Interviewer: A phenylalanine sits in a loop between two cysteines on the target, a DUF35 domain-containing protein from Actinomycetes.

The target's sequence is: MTTEPLPLDDLTDPVVLWRASDGEPARLLGSRCRTCDARAFPSRSLCFGCLGTDLEPLALGPAGVLYSYSTVRVSASRAVPYTLGYVDLPEGPRVLAELGGDPDRYRPDQPVHLAVAADGSWSFVPAEEAPHE

The starting minibinder, 71 residues long, is: GEIEELFRRVREALEELRRKGGPKGAREFRNLRDEFIQYKANERNATPEQRRVLRRELRETLRIINRLLRQ

In silico complex, binder last:
């Protein structure tokens, strides 16, 4: 399976976002060990579960479920406030991510969705529930 | 040996990331810590080839942490 790279920030593996085609939503890119089924984000070349190297790409999300979150209001290193959440992805990994949207509206078990900015930064935001559905 | 030194350096870097890291650091800290614990637990049974790949992964992990700490 071939993955095409997306623009990414300088601090992560350059293949942490993946899109099947330009019209499809972006997903996170992890890996699955074919030997022991351990699943990782970001993708790895060595399985943490068994040290095997038979790993395949695994697309994650873009939908997930917010497990927990915390708003940081004091930081020496960047502007505050910002909110971090643990997001459970259906493919297995739990990912710690920045959360966008209104911090007063987060709740546990809330559906969330990957959002990717034009500069390639990524976060999760509350999934919008429109009456149309 | 070299792999023990790399584990020590990664452990120290992870602790620094936990203390200083900001949102990107916190995001990467949890993901990296859980994998680091498993790599360490499995290292004693690693073949020479697995050890070579593990050293490469540990060096890359250290590079990532050090970049996050510079934010």
């Amino acid at each position: 399976m071939t993955t095409e790279p997306l623009p990414l920030d300088d601090l992560t593996d350059p293949v942490v976002l993946w899109r099947a085609s330009d019209g499809e939503p972006a997903r996170l890119l992890g890996s699955r060990c074919r030997t022991c089924d351990a699943r990782a984000f970001p993708s790895r070349s060595l399985c943490f579960g068994c040290l095997g190297t038979d790993l395949e790409p695994l697309a994650l999300g873009p939908a997930g479920v917010l497990y927990s979150y915390s708003t940081v209001r004091v930081s020496a290193s960047r502007a505050v406030p910002y909110t971090l959440g643990y997001v459970d992805l259906p493919e297995g990994p739990r990912v710690l991510a920045e959360l966008g949207g209104d911090p007063d509206r987060y709740r546990p078990d809330q559906p969330v969705h990957l959002a990717v900015a034009a500069d390639g930064s990524w976060s999760f935001v509350p999934a919008e529930e429109a009456p149309h559905e | 040996g070299e792999i023990e030194e790399l584990f020590r350096r990664v452990r120290e870097a992870l602790e620094e990331l936990r203390r200083k890291g900001g949102p990107k650091g916190a995001r990467e800290f949890r993901n990296l810590r859980d994998e680091f614990i498993q790599y360490k637990a499995n290292e004693r049974n690693a073949t020479p080839e697995q050890r070579r790949v593990l050293r490469r992964e540990l060096r890359e992990t250290l590079r990532i942490i050090n970049r996050l700490l510079r934010q």

What kind of evidence do we have about this pair?

Designer: Every structure and every effect on binding comes from computation, with nothing measured. Each mutant carries changes to the binder and is compared with the current lead, which at first is the starting design.

Interviewer: Would Gln38Leu, in helix 2, lose grip on the target?

Designer: Gln38 has no assignable partner, because the starting design has no reliable placement on the target. Yes, the predicted grip loosens. The leucine mutant is equally hard to place, so contacts offer no explanation.

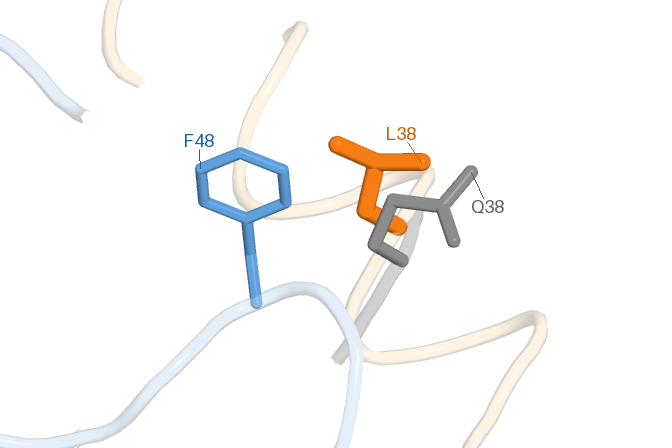
Gln38Leu beside target Phe48, with the old side chain gray, the new one orange and target residues blue. Here and below, any dashes link polar atoms that lie close in one sampled model; a bond that most other predictions lack is treated as absent in the text.

Interviewer: What is the expected outcome of Asn31Gln, in the same helix?

Designer: Asn31's contacts are just as uncertain. Binding is expected to be impaired. The longer amide brings no dependable pose, and the starting design stays the current lead.

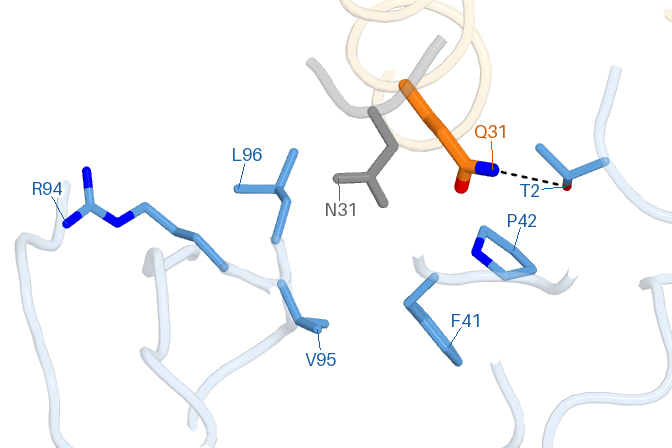
Asn31Gln with target residues including Phe41, Pro42 and Leu96.

Interviewer: Is Arg30Asp worth synthesizing for tighter binding?

Designer: Arg30, also in helix 2, has no known partner either. Yes, the prediction says it is, and this becomes the current lead. The binder now has a credible pose, with Asp30 hydrogen bonding to target Tyr86 and resting against Leu96. A short carboxylate probably suits that tyrosine's hydroxyl better than a long, positive side chain.

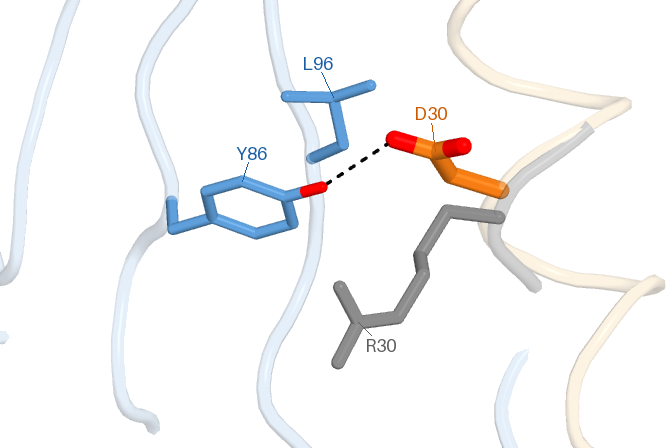
Arg30Asp with target Tyr86 and Leu96.

Interviewer: Does Glu35Phe favour or disfavour binding?

Designer: Glu35, in helix 2, forms a salt bridge with target Arg44 and lies against it and Phe48. The change is predicted to favour binding, and we keep it. Phe35 contacts target Ala40, Phe41, Arg44 and Phe48. Binder Asn31 also gains a hydrogen bond to the target's Leu96 backbone, and binder Tyr39 one to Arg44. Covering this largely nonpolar patch seems to outweigh the lost charge pair.

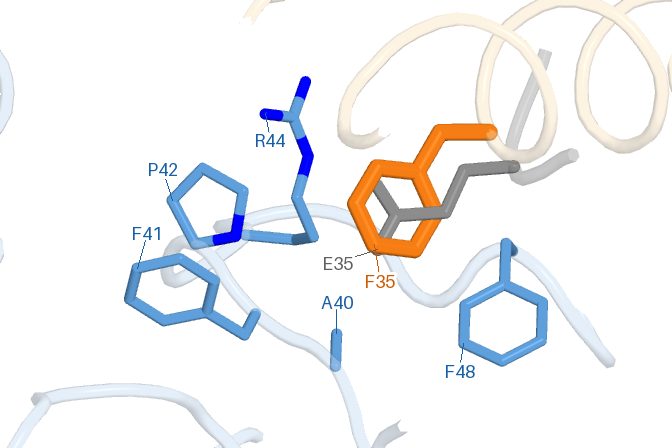
Glu35Phe with target Ala40, Phe41, Arg44 and Phe48.

Interviewer: Would Glu57Gln, in helix 3, weaken the hold?

Designer: Glu57 pairs its charge with target Arg44, hydrogen bonds to Ser45 and touches Leu46. Yes, the modelled hold weakens sharply, so Glu57 stays. The mutant has no trustworthy pose. Glutamine is similar in size but neutral, which suggests this design depends on a negative charge near Arg44.

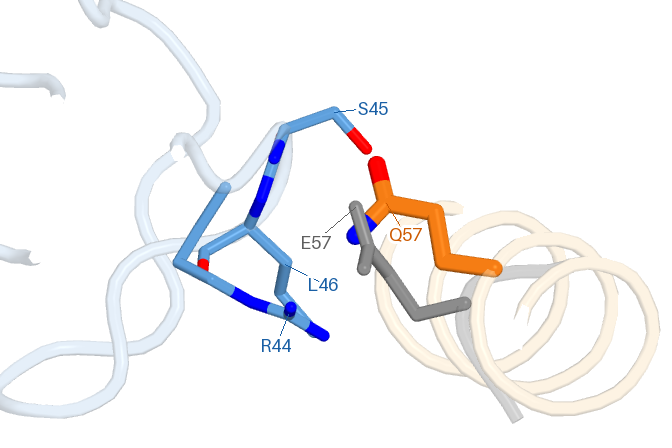
Glu57Gln, laid onto the earlier design's pose, with target Arg44, Ser45 and Leu46.

Interviewer: How should Asn42Arg compare with the current lead?

Designer: Asn42, in helix 2, hydrogen bonds to the backbone of target Phe48 and leans on Leu51. Predicted binding is much impaired, and the change is dropped. Again the binder cannot be placed with confidence, so there are no contacts to tell us why.

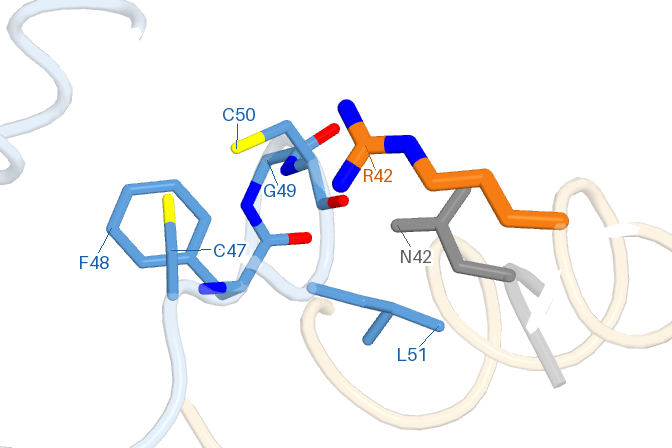
Asn42Arg, laid onto the earlier design's pose, with the target loop from Cys47 to Leu51.

Interviewer: Would Val53Leu be worth making?

Designer: Val53, in helix 3, sits against target Leu46 and Thr53. Yes, the mutant is predicted to bind better, and it takes over as the current lead. Leu53 touches only Leu46, while binder Asn31 trades its backbone hydrogen bond for contact with target Pro42. Leucine may fit Leu46 better or stabilize the helix, but the contacts alone don't explain the gain.

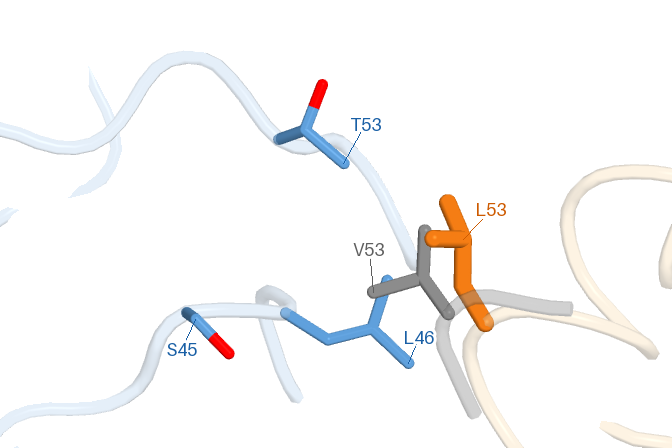
Val53Leu with target Ser45, Leu46 and Thr53.

Interviewer: Does Asn31Glu help or hinder?

Designer: Asn31 now rests on target Pro42. The change is predicted to hinder binding severely, so we leave it out. The binder adopts another pose, where Glu31 has no lasting partner. This version of the interface may be unable to accommodate the extra charge or length.

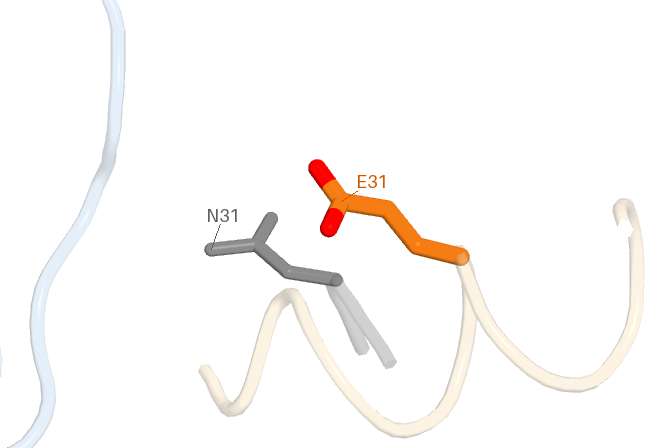
Asn31Glu, with the old binder laid onto the new pose and no target residue close enough to draw.

Interviewer: Would Asp34Phe cost the binder any grip?

Designer: Asp34, in helix 2, makes no consistent contact with the target. No, the computed grip tightens, and Phe34 is carried forward. Its ring meets target Phe48, which binder Phe35 also touches. Replacing an unpaired charge with an aromatic group plausibly shields more of Phe48 from water.

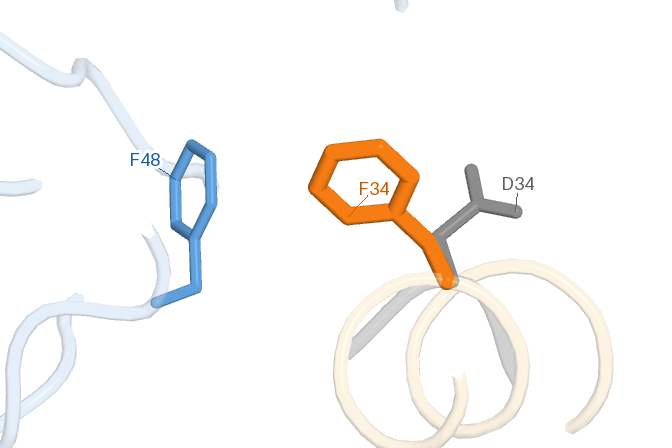
Asp34Phe with target Phe48.

Interviewer: What do you expect from Ala26Ile?

Designer: Ala26, in helix 2, only grazes target Leu84 and Leu96. Binding is expected to be comparable, so alanine stays. Ile26 does settle against Leu84, but that added contact apparently contributes little.

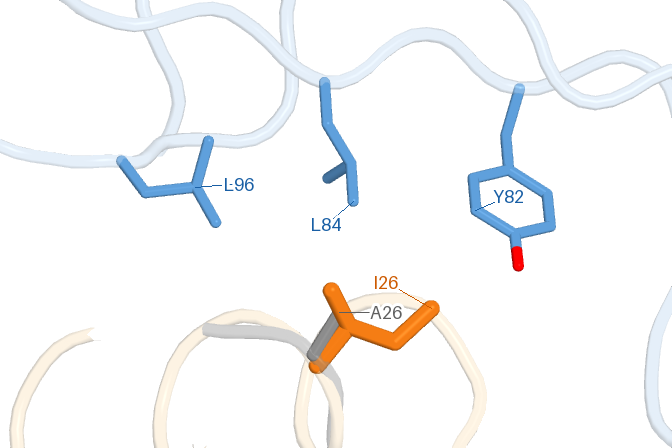
Ala26Ile with target Tyr82, Leu84 and Leu96.

Interviewer: Is Gly1Ser/Glu57Gln/Thr61Asp a candidate for synthesis?

Designer: Glu57 holds the salt bridge to target Arg44. Gly1, at the binder's tip, and Thr61, in helix 3, have no regular partners. Yes, binding is predicted to improve, and all three changes enter the current lead. Asp61 now pairs with Arg44, Gln57 lies on target Leu46, and Ser1 stays unengaged.

Glu57Gln alone was very damaging in the earlier prediction, so Asp61 probably compensates by supplying the charge one helical turn along. With the changes arriving together, though, none can take the credit.

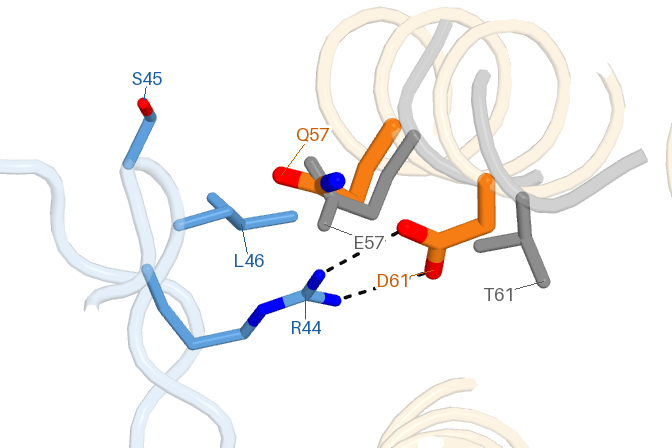
Glu57Gln and Thr61Asp with target Arg44, Ser45 and Leu46.

Interviewer: On this background, does Asn31Glu favour or disfavour binding?

Designer: Asn31 still touches target Pro42. The change is predicted to do neither, and we keep asparagine. Glu31 contacts target Phe41 as well as Pro42. The changes accepted since its earlier appearance may anchor the binder well enough to tolerate it.

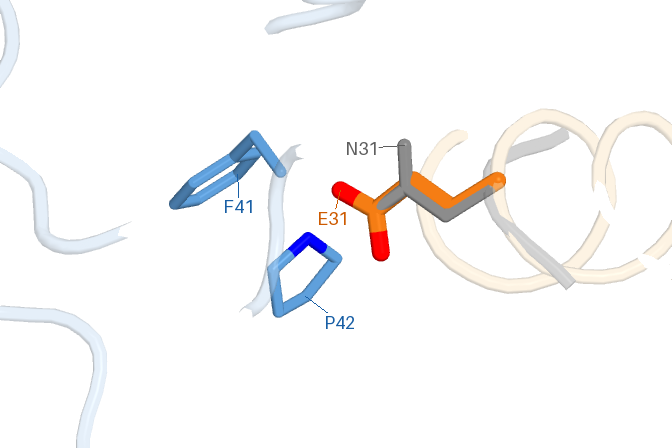
Asn31Glu with target Phe41 and Pro42.

Interviewer: Would Asn42Arg loosen the current lead's grip?

Designer: Asn42 still has its bond to the target's Phe48 backbone and its contact with Leu51. No, the modelled grip stays about the same, and Asn42 remains. Arg42 hydrogen bonds to the backbones of target Phe48 and Gly49 and touches Gly49 and Leu51. Binder Arg27 and Leu53 pick up target Leu96 and Thr53 respectively, but binder Gln50 loses its bond to the target's Cys50 backbone. These may cancel out. Here too, a change's effect depends on the design around it.

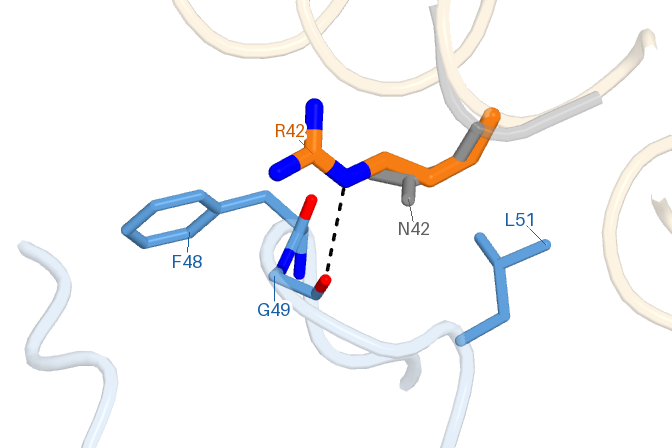
Asn42Arg with target Phe48, Gly49 and Leu51.

Interviewer: What is the forecast for Glu15Arg?

Designer: Glu15, in helix 1, has no stable contact with the target. Computed binding is comparable, and the change is not adopted. Arg15 finds no partner either, which probably explains why reversing the charge matters so little.

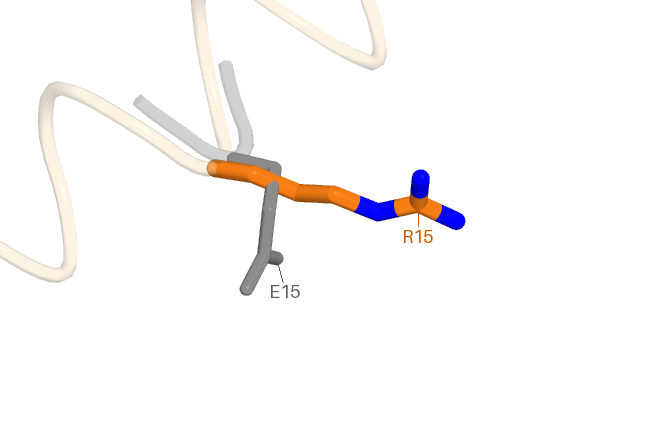
Glu15Arg, with no target residue near enough to be drawn.

Interviewer: Would making Tyr39Trp be worthwhile?

Designer: Tyr39, in helix 2, hydrogen bonds to target Arg44 and the Leu46 backbone, and nestles against Leu46, Phe48 and Leu51. No, the mutant is predicted to bind worse, so tyrosine stays. Trp39 keeps that packing and adds target Cys47, but makes neither hydrogen bond. A larger ring seems a poor exchange for the hydroxyl, which can both donate and accept such bonds.

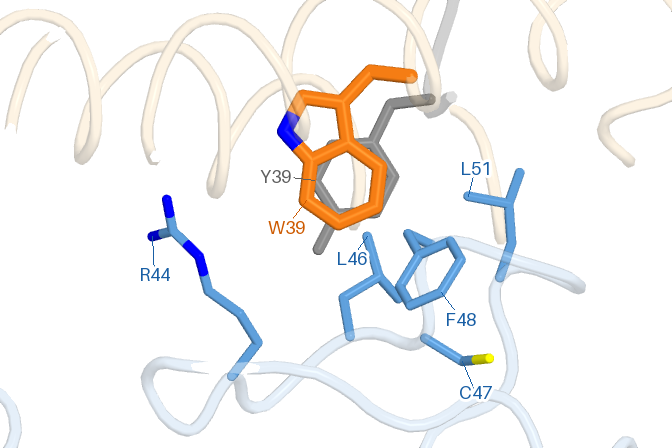
Tyr39Trp with target Arg44, Leu46, Cys47, Phe48 and Leu51.

Interviewer: Which way does Tyr39Asp/Gln57Tyr/Leu68Thr push binding?

Designer: Tyr39 has the contacts just described, Gln57 touches target Leu46, and Leu68, in helix 3, has no persistent target contact. The combination is predicted to disfavour binding strongly, and none of it is kept. Asp39 forms a salt bridge with target Arg44 but gives up the ring's packing. Tyr57 hydrogen bonds to Arg44 and lies against it and Leu46, Thr68 has no partner, and binder Asp61 loses its salt bridge. The missing ring and the rearrangement around Arg44 are plausible causes, but the changes can't be separated.

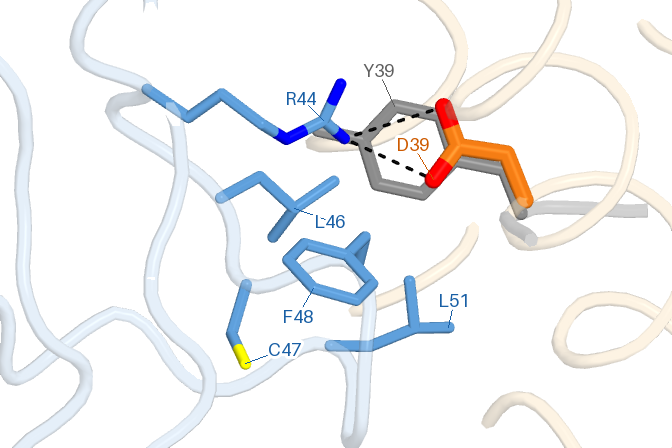
Tyr39Asp with target Arg44, Leu46, Cys47, Phe48 and Leu51.

Interviewer: Would the binder hold less tightly with Asn42Leu?

Designer: Asn42 bonds to the target's Phe48 backbone and touches Leu51, as before. No, the expected hold is about the same, and the current lead stands. Leu42 sits against target Phe48, Gly49 and Leu51 without the hydrogen bond, and binder Gln50 again loses its bond to target Cys50. Nonpolar contact may make up the difference.

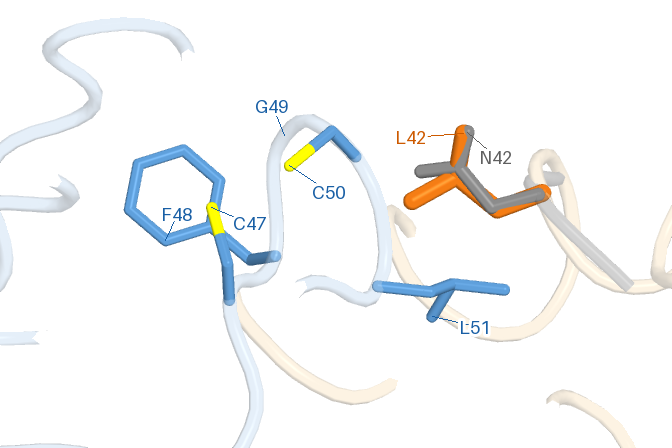
Asn42Leu with the target loop from Cys47 to Leu51.

Interviewer: What outcome is expected for Asp61Glu?

Designer: Asp61 makes the salt bridge with target Arg44. Binding is predicted to be far weaker, so we retain aspartate. Glu61 still pairs with Arg44, but the binder takes a different pose. The extra methylene may alter the spacing the rest of the interface needs, so charge alone seems insufficient.

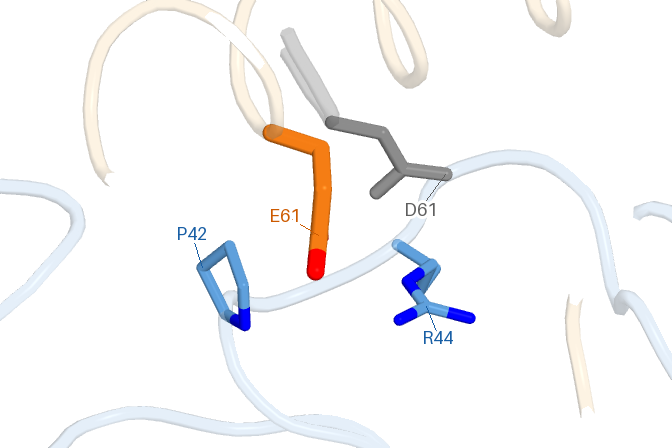
Asp61Glu, with the old binder laid onto the new pose, near target Pro42 and Arg44.

Interviewer: Is Lys24Phe worth synthesizing?

Designer: Lys24, in helix 2, doesn't reliably touch the target. Probably not, as predicted binding looks unchanged, and lysine stays. Phe24 also lacks a steady partner. Binder Arg27 gains contact with target Leu96 and binder Tyr39 packs against Arg44, while binder Pro23 loses target Glu98, with no apparent net benefit.

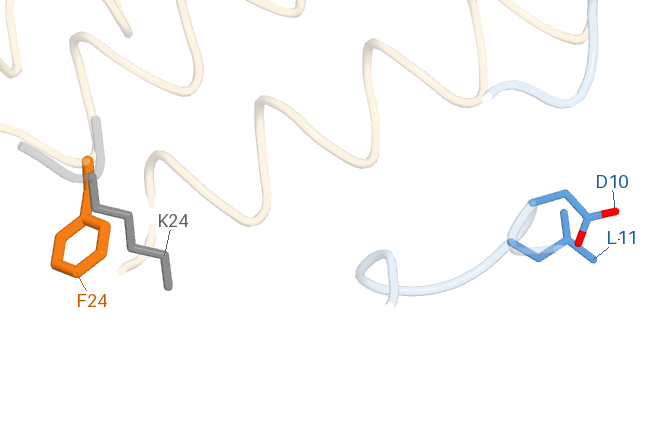
Lys24Phe with target Asp10 and Leu11.

Interviewer: Which design comes out best overall?

Designer: The one carrying Gly1Ser/Arg30Asp/Asp34Phe/Glu35Phe/Val53Leu/Glu57Gln/Thr61Asp. It is predicted to bind far better than the start, with a confidently modelled interface.

Its sequence is: SEIEELFRRVREALEELRRKGGPKGAREFDNLRFFFIQYKANERNATPEQRRLLRRQLREDLRIINRLLRQ

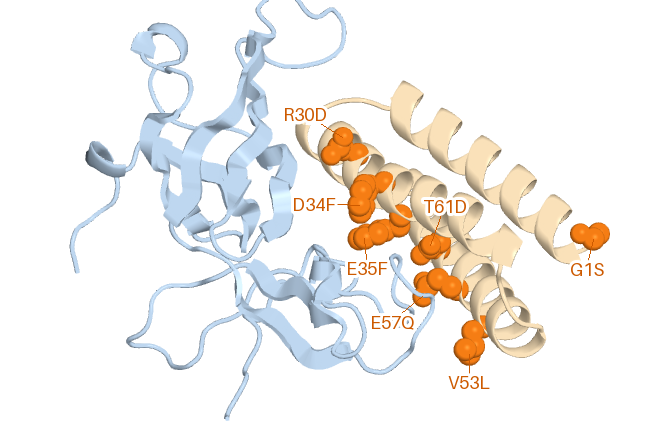
The whole final complex, with the target pale blue, the binder pale orange and side chains that differ from the start as orange spheres.

Interviewer: So what does this target want from a binder?

Designer: The predictions favour covering the target loop from Arg44 to Leu51 with helices 2 and 3. Binder Phe34, Phe35 and Tyr39 gather aromatic rings around target Phe48, with Gln38 alongside and Tyr39 adding hydrogen bonds. Binder Leu53, Leu54 and Gln57 cover target Leu46.

They also favour well-placed acids: binder Asp30 for target Tyr86, and binder Asp61 for target Arg44. Further contacts, not probed by any change, join binder Pro23 to target Arg78, Tyr82 and Glu98, binder Arg27 to target Trp122, and binder Arg67 to target Asp13.

The predictions argue against leaving Arg44 without an acidic partner, lengthening Asp61, or swapping Tyr39 for tryptophan. Binder positions 31 and 42 tolerate the alternatives tried on the final design, although changes there were costly earlier. The changes at binder positions 15, 24 and 26 offer no expected gain.